# Minibinder variants against endoribonuclease YbeY

The target is endoribonuclease YbeY from *Listeria monocytogenes* serotype 4b.

Target sequence: MTVLEIDLLDETKNLLDEDKQLVENILQFAAEYLKIEQGTELSLTFTTNEGIREINREYRDKDQATDVISFALEEMGDGETEIDWGEFDLETPRMLGDIIISTEKAEEQAKDYGHTKARELGFLAVHGLLHLLGYDHMEPDEEKIMFGLQKEVLDAYGLER

Starting binder: SPYSPGELEEIRREARRRQRRKDLQYLLPHFERPTERYKGEGKPERAVQNAQIRAAATERALQ

The two are predicted to dock like this:
Amino acid sequence: MTVLEIDLLDETKNLLDEDKQLVENILQFAAEYLKIEQGTELSLTFTTNEGIREINREYRDKDQATDVISFALEEMGDGETEIDWGEFDLETPRMLGDIIISTEKAEEQAKDYGHTKARELGFLAVHGLLHLLGYDHMEPDEEKIMFGLQKEVLDAYGLER
Amino acid sequence: SPYSPGELEEIRREARRRQRRKDLQYLLPHFERPTERYKGEGKPERAVQNAQIRAAATERALQ
Repeated sequence: MTVLEIDLLDETKNLLDEDKQLVENILQFAAEYLKIEQGTELSLTFTTNEGIREINREYRDKDQATDVISFALEEMGDGETEIDWGEFDLETPRMLGDIIISTEKAEEQAKDYGHTKARELGFLAVHGLLHLLGYDHMEPDEEKIMFGLQKEVLDAYGLER
Repeated sequence: SPYSPGELEEIRREARRRQRRKDLQYLLPHFERPTERYKGEGKPERAVQNAQIRAAATERALQ
């Protein structure tokens, strides 16, 4: 059973279908584990170091490549801009936002850690999902909680460290 | 520290507010141009309608 409606776009045009399917399977498992509402939407974009660098520069004021960026639609705490959905959202599915991953950075990190590229893409995708859910800006120890949850999800799925 | 705990919390809240606006600014064009993202992958008219609803609400929030 699928929980998420994932809109996957591979801008690199170089990912194997089996790698994309593995990442989707991992995200579906994570969504079940985290008890995310069925029918929840997100988009997942694979790009290059240059592609993510441009996004990082424009939206994060950092002119450098990174491995993953998440853009959350949901407000995450006090004082954040709230979206007034009004009556328009009565039938609109929950939308989490967009996760952008550099496949080039993932490959570099996979080599450095001794993992397959597919395993690293899955790790980054789960990390991005947790960001969309707001785990990265709650309390000072939340970074540890977030990394622990990533490991727990991947271990439960059956991907070794 | 030049800041009290309450002042630090307000600074953090303002930083979160700024980041939130950047996120919405990123997402708005994705909702405004759903055909570029969906590429005809069997996208029903409801998916386009959902994107339009999200674009309108996001644009209002950014006013």

All structures and outcomes here are computed predictions, not laboratory measurements.

## 1. Y26I

Were the binder to carry Y26I, how would it fare relative to its parent, the starting design?

Likely far worse. In the parent, Tyr26 on helix 1 lies against the target's Ile55, Tyr59, Phe71, Asp98 and Ile100, and hydrogen-bonds to Asp98. The variant cannot be placed reliably on the target. Isoleucine is hydrophobic, but it is probably too short to cover this patch, and its side chain cannot donate a hydrogen bond.

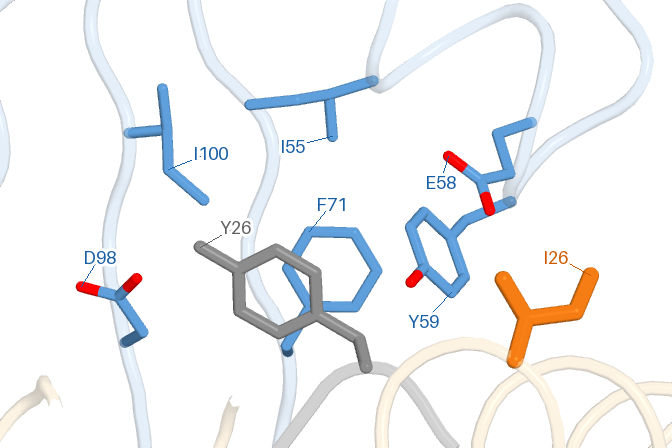
Y26I laid onto the parent's pose, with the old side chain gray, the new one orange, and target residues including Tyr59, Phe71 and Asp98 blue. Throughout, dashed lines are the polar contacts of just the one model drawn; only those that persist from model to model count as bonds in the text.

## 2. Q19D and Y26V

Good or bad for predicted binding: Q19D with Y26V?

Very bad, and again no dependable pose emerges. Valine removes the binder's aromatic ring at position 26, while aspartate replaces Gln19, which rests on the target's Arg60. Round 1 makes the missing ring the likelier cause, although neither replacement is tested alone.

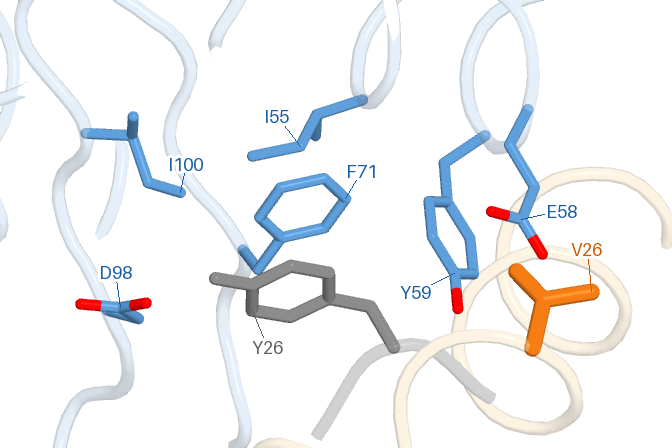
Y26V laid onto the parent's pose, beside target Ile55, Tyr59, Phe71 and Asp98.

## 3. R20H and P29K

Is predicted binding diminished in the variant with R20H and P29K?

No; it is enhanced, and this variant becomes the parent. Arg20 on helix 1 hydrogen-bonds to the target backbone at Ala72, Leu73, Glu74 and Thr81. The more compact His20 bonds to the backbone of Ala72, Leu73 and Glu75 and lies along the loop from Leu73 to Glu75.

Binder Pro29 has no lasting contact, whereas Lys29 forms a salt bridge with the target's Glu58. Removing a proline may also steady the helix. Elsewhere, binder Arg12, Leu24 and Leu27 gain contacts with target Glu139, Leu73 and Ala72, respectively. Either replacement, or both, could account for the gain.

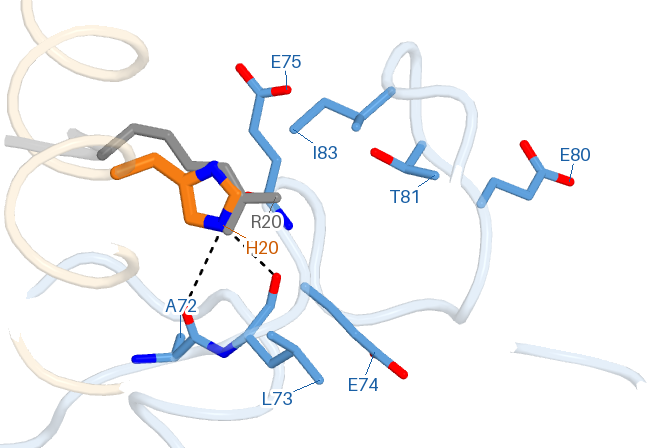
R20H beside target Ala72, Leu73, Glu74, Glu75 and Thr81.

## 4. E41M and A57L

In which direction, if any, does predicted binding move with E41M and A57L?

Sharply downward, leaving no trustworthy pose. The binder's Glu41 has no persistent target contact in the parent, but Ala57 on helix 2 sits against the target's Trp85 and Phe88. Leucine may be too bulky there, though an effect of E41M cannot be excluded.

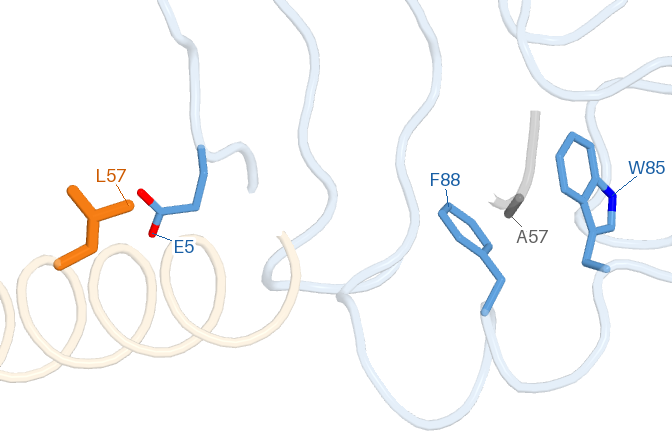
A57L laid onto the parent's pose, near target Trp85 and Phe88.

## 5. P34T

How would a binder carrying P34T compare with the parent?

Likely better, so P34T is carried forward. Pro34 on helix 1 has no stable contact, and Thr34 only grazes the target's Asp7. Binder Arg60 gains packing against target Phe88, while binder Arg37 and Ile53 lose some contacts. These changes do not clearly explain the gain; relieving the helix of a proline is one possibility.

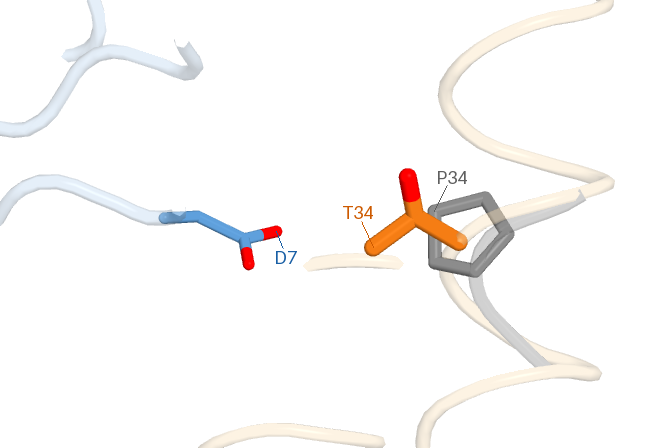
P34T near target Asp7.

## 6. A47R

Is A47R expected to be good or bad for binding?

Neither, and the parent stays. Ala47 on helix 2 does not engage the target, whereas arginine reaches the target's Glu5 to form a salt bridge. An exposed charge pair may gain little over the contacts both side chains already make with water.

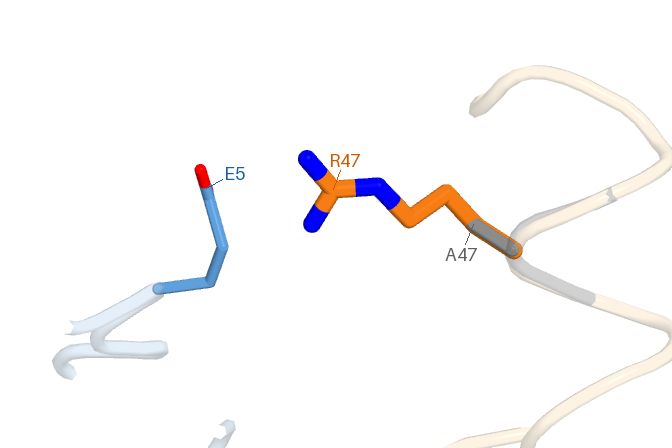
A47R near target Glu5.

## 7. R60Q

Does R60Q diminish modelled binding?

No, it is about the same. The binder's Arg60 on helix 2 pairs with target Glu87 and leans on Phe88. Glutamine loses the salt bridge but keeps the packing, and binder Lys22 gains a bridge to target Asp61. The charge at binder position 60 appears dispensable.

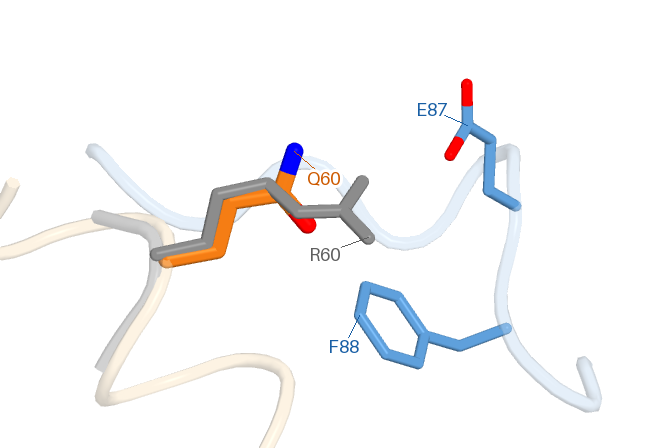
R60Q beside target Glu87 and Phe88.

## 8. R54Y

Which way does computed binding move with R54Y?

Neither way. Arg54 on helix 2 forms a salt bridge with the target's Glu41, contacts Thr92 and Met95, and hydrogen-bonds to the Pro93 backbone. Tyrosine keeps these partners, with a hydrogen bond to Glu41 in place of the bridge, and adds Trp85. Elsewhere, contacts are both gained and lost. A large side chain with a polar tip seems able to fill this role without a charge.

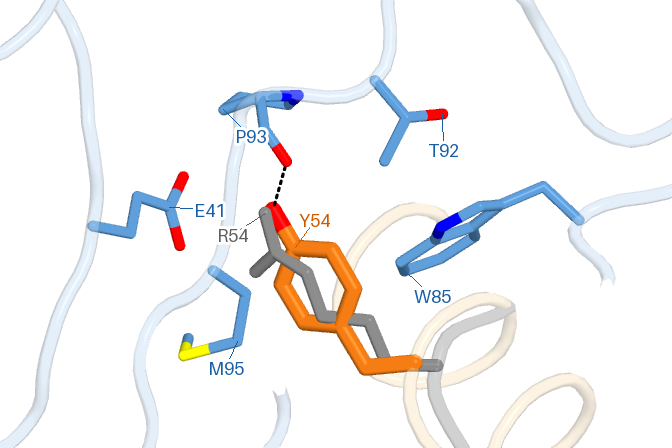
R54Y among target Glu41, Trp85, Thr92, Pro93 and Met95.

## 9. Y26V and I53R

Were the binder to carry Y26V and I53R, how would it fare?

Likely far worse than the parent. Val26 still touches the target's Tyr59 and Phe71 but loses Ile55, Asp98 and Ile100. On helix 2, Arg53 gives up isoleucine's packing against target Trp85, Phe88 and Asp89 for a salt bridge with target Glu41. The binder shifts, and its Lys29 parts from target Glu58. Both replacements shed hydrophobic contact, so both may contribute.

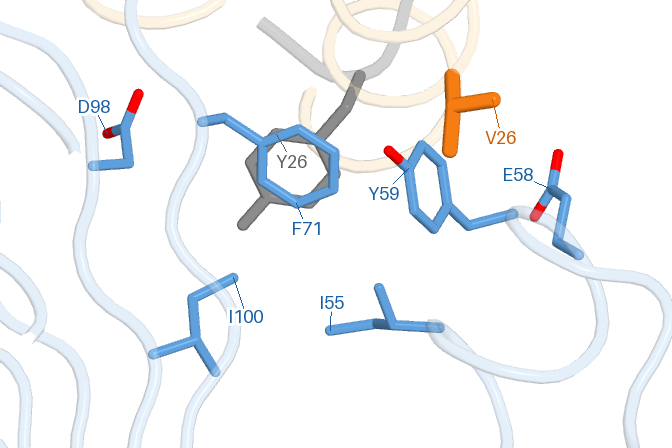
Y26V among target Ile55, Tyr59, Phe71, Asp98 and Ile100.

## 10. F31M and A57V

Good or bad for modelled binding: F31M with A57V?

Bad. Phe31 on helix 1 rests on the target's Leu73 and Met95, while Met31 holds no steady contact here. Binder position 57 leaves target Trp85 and Phe88 for Leu73 as the pose moves, and binder His20 loses its bonds to Ala72 and Leu73. Branched valine may fit poorly where alanine sits, but this pair alone cannot assign the blame.

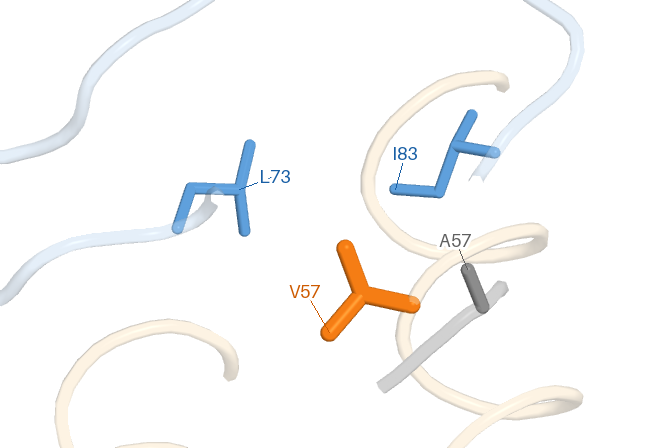
A57V near target Leu73 and Ile83, with the parent laid onto the new pose.

## 11. R12N

Is predicted binding weaker in the R12N variant?

No, it is essentially unchanged. Arg12 on helix 1 only brushes the target's Met138 and Glu139, and the shorter asparagine has no regular partner. There is apparently little to lose at this edge of the interface.

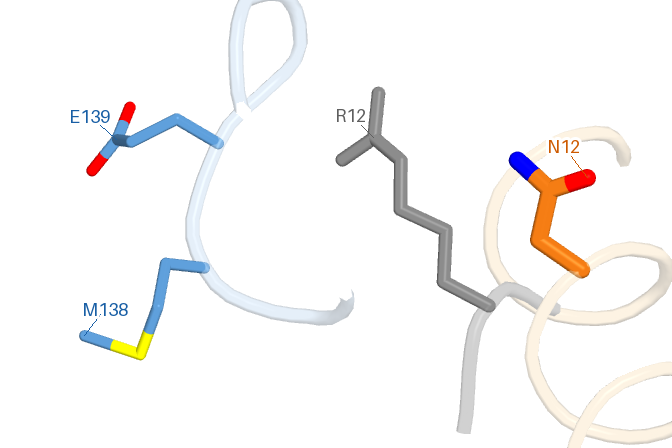
R12N near target Met138 and Glu139.

## 12. R17P

Does R17P push expected binding up or down?

There is no clear change. Arg17 on helix 1 skims the target's Glu75 and Glu82; proline instead touches Glu80, and binder His20 loses its bond to target Ala72. Proline usually strains a helix, and the contacts do not explain why it is tolerated here.

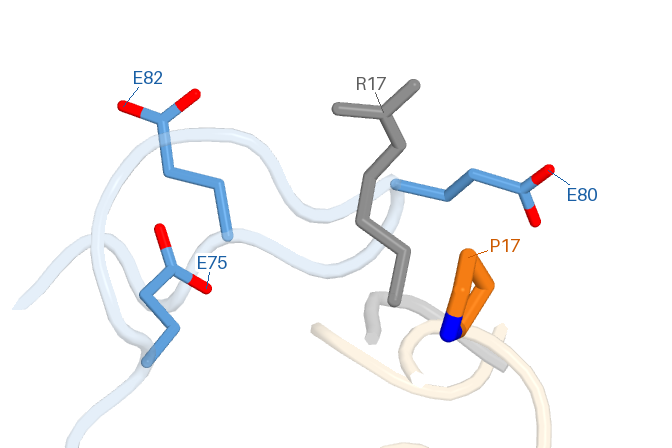
R17P near target Glu75, Glu80 and Glu82.

## 13. D23E and R60Y

How would a binder with D23E and R60Y fare beside the parent?

Likely on par. On helix 1, Glu23 keeps aspartate's salt bridge to the target's Arg60 and its contact with Phe71, but drops the bond to the Ala72 backbone. The binder's Tyr60 keeps target Phe88 and loses Glu87. Binder His20 also loses backbone bonds, while Gln19 and Lys22 gain contacts with target Tyr59, which may compensate.

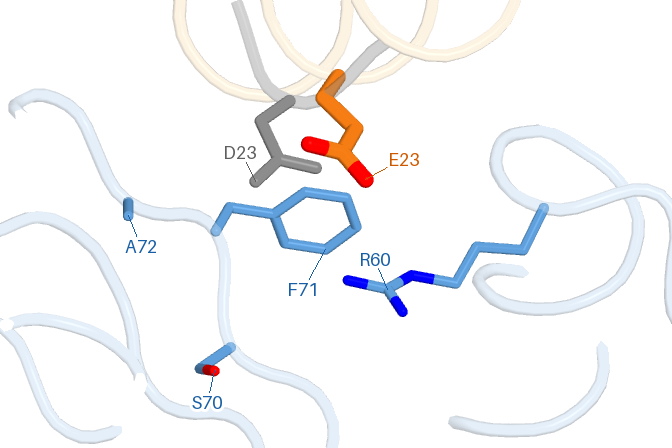
D23E beside target Arg60, Ser70, Phe71 and Ala72.

## 14. A56Q and A61I

Are A56Q and A61I together good or bad for predicted binding?

Neither good nor bad. Both sit on helix 2. Gln56 touches the target's Phe88 more lightly than alanine does, Ile61 keeps alanine's contact with target Ile83, and binder Ile53 picks up target Thr92. There seems to be room for these larger side chains, but no net reward.

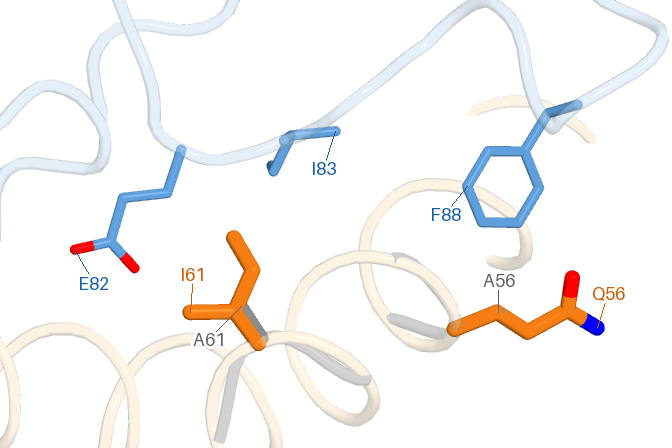
A61I and A56Q near target Glu82, Ile83 and Phe88.

## 15. R16K and R17K

Is computed binding diminished by R16K with R17K?

No, it holds about level. On helix 1, position 16 trades packing against the target's Met76 and His137 for a salt bridge with Glu142. Position 17 remains at the fringe of target Glu75 and Glu82. Both replacements preserve positive charge near acidic residues, and the exchanged contacts plausibly balance.

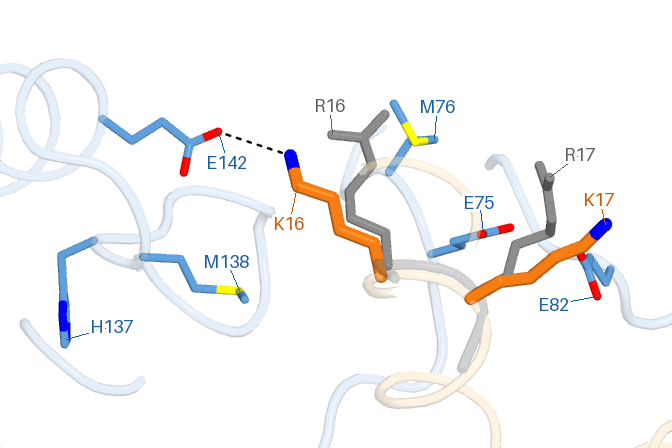
R16K and R17K near target Glu75, Met76, Glu82, His137 and Glu142.

## 16. F31M

In which direction does F31M alone shift predicted binding?

In neither. Met31 keeps the target's Leu73 but not Met95, and binder Lys22 gains a bridge to target Asp61. A flexible hydrophobic side chain appears sufficient here. This points to A57V, alone or in combination with F31M, as the source of the loss in round 10.

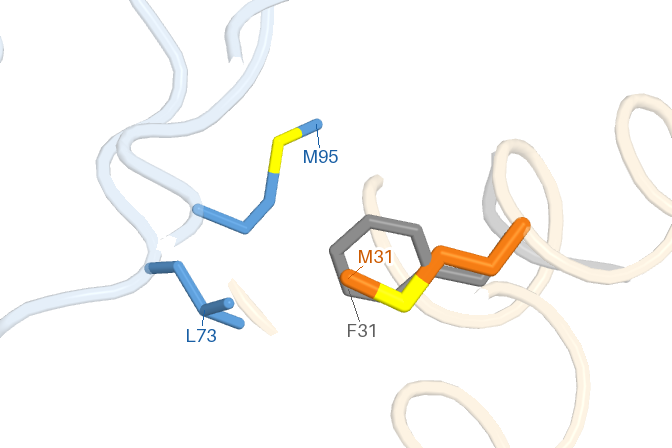
F31M beside target Leu73 and Met95.

## 17. Y38Q

Were the binder to carry Y38Q, how would it compare?

Likely level with the parent. Tyr38 on helix 1 lies against the target's Asp7 and hydrogen-bonds to it, while glutamine scarcely reaches it. That interaction seems to add little, perhaps because binder Arg37 also engages Asp7.

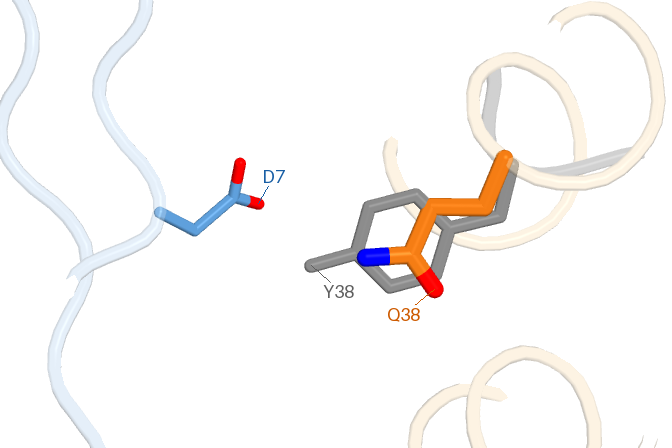
Y38Q beside target Asp7.

## 18. Y26W

Good or bad for expected binding: Y26W?

Neither. Like tyrosine, Trp26 covers the target's Ile55, Tyr59, Phe71 and Ile100 and hydrogen-bonds to Asp98, although binder His20 loses its packing against target Glu74. Set beside isoleucine and valine, this suggests that the site favors a broad aromatic ring bearing a hydrogen-bond donor.

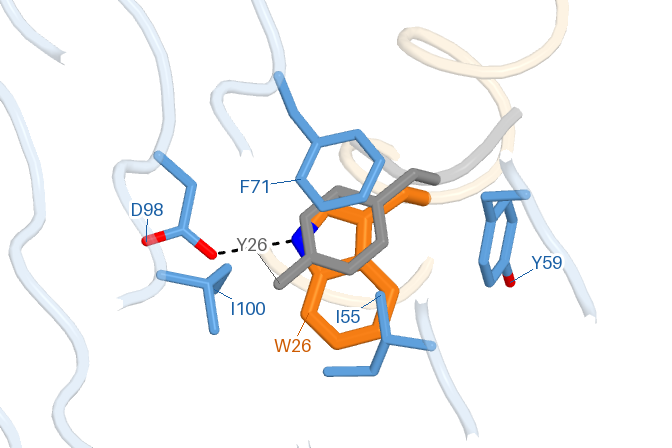
Y26W among target Ile55, Tyr59, Phe71, Asp98 and Ile100.

## 19. K22M and A61W

Is predicted binding diminished with K22M and A61W?

Yes, it is. Lys22 on helix 1 lightly touches the target's Tyr59 and Arg60, whereas Met22 settles against Tyr59. Binder Trp61, like alanine, contacts target Ile83. Some contacts appear elsewhere, but binder His20 loses target Ala72 and Glu74, and binder Asn50 loses Thr92. Since isoleucine is tolerated at position 61, tryptophan may exceed the available room, though the lost charge at position 22 could also matter.

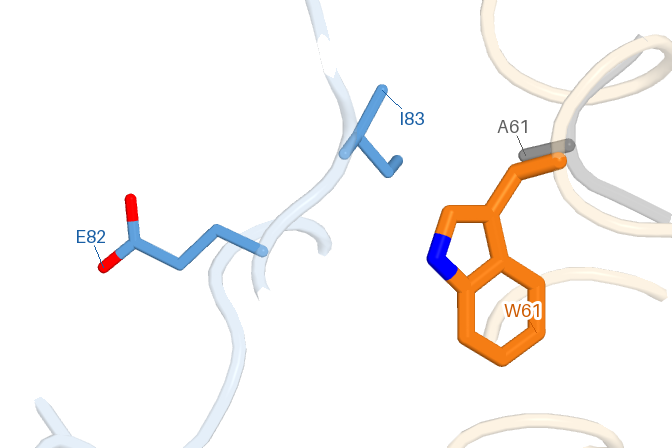
A61W near target Glu82 and Ile83.

## What the target wants from a binder

The best design overall is the parent from round 5, which carries only R20H, P29K and P34T. It is predicted to bind far better than the start, with a confidently modelled interface.

Final binder: SPYSPGELEEIRREARRRQHRKDLQYLLKHFERTTERYKGEGKPERAVQNAQIRAAATERALQ

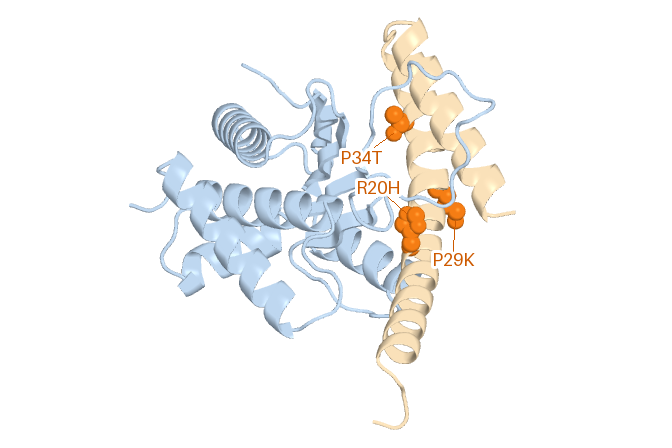
The whole final complex, with the target pale blue, the binder pale orange and side chains that differ from the start as orange spheres.

On helix 1, the predictions most clearly favor tyrosine or tryptophan at position 26, covering the target's patch around Tyr59 and Phe71 and bonding to Asp98. They favor His20 along the target backbone from Ala72 to Glu75 together with Lys29 facing target Glu58, and threonine over proline at position 34. Either acidic residue at position 23 pairs with the target's Arg60, and either phenylalanine or methionine at position 31 serves against target Leu73.

On helix 2, they favor keeping hydrophobic Ile53 and small Ala57 against the target's Trp85 and Phe88, although this evidence comes from paired replacements. Position 54 accepts arginine or tyrosine, each combining packing with polar bonds.

The predictions disfavor short branched side chains at position 26 and, less certainly, extra bulk at 57, arginine at 53, and Met22 combined with Trp61. Adding or removing a peripheral salt bridge, as at binder positions 47 and 60, changes little, so the modelled fit at the two hydrophobic patches deserves priority.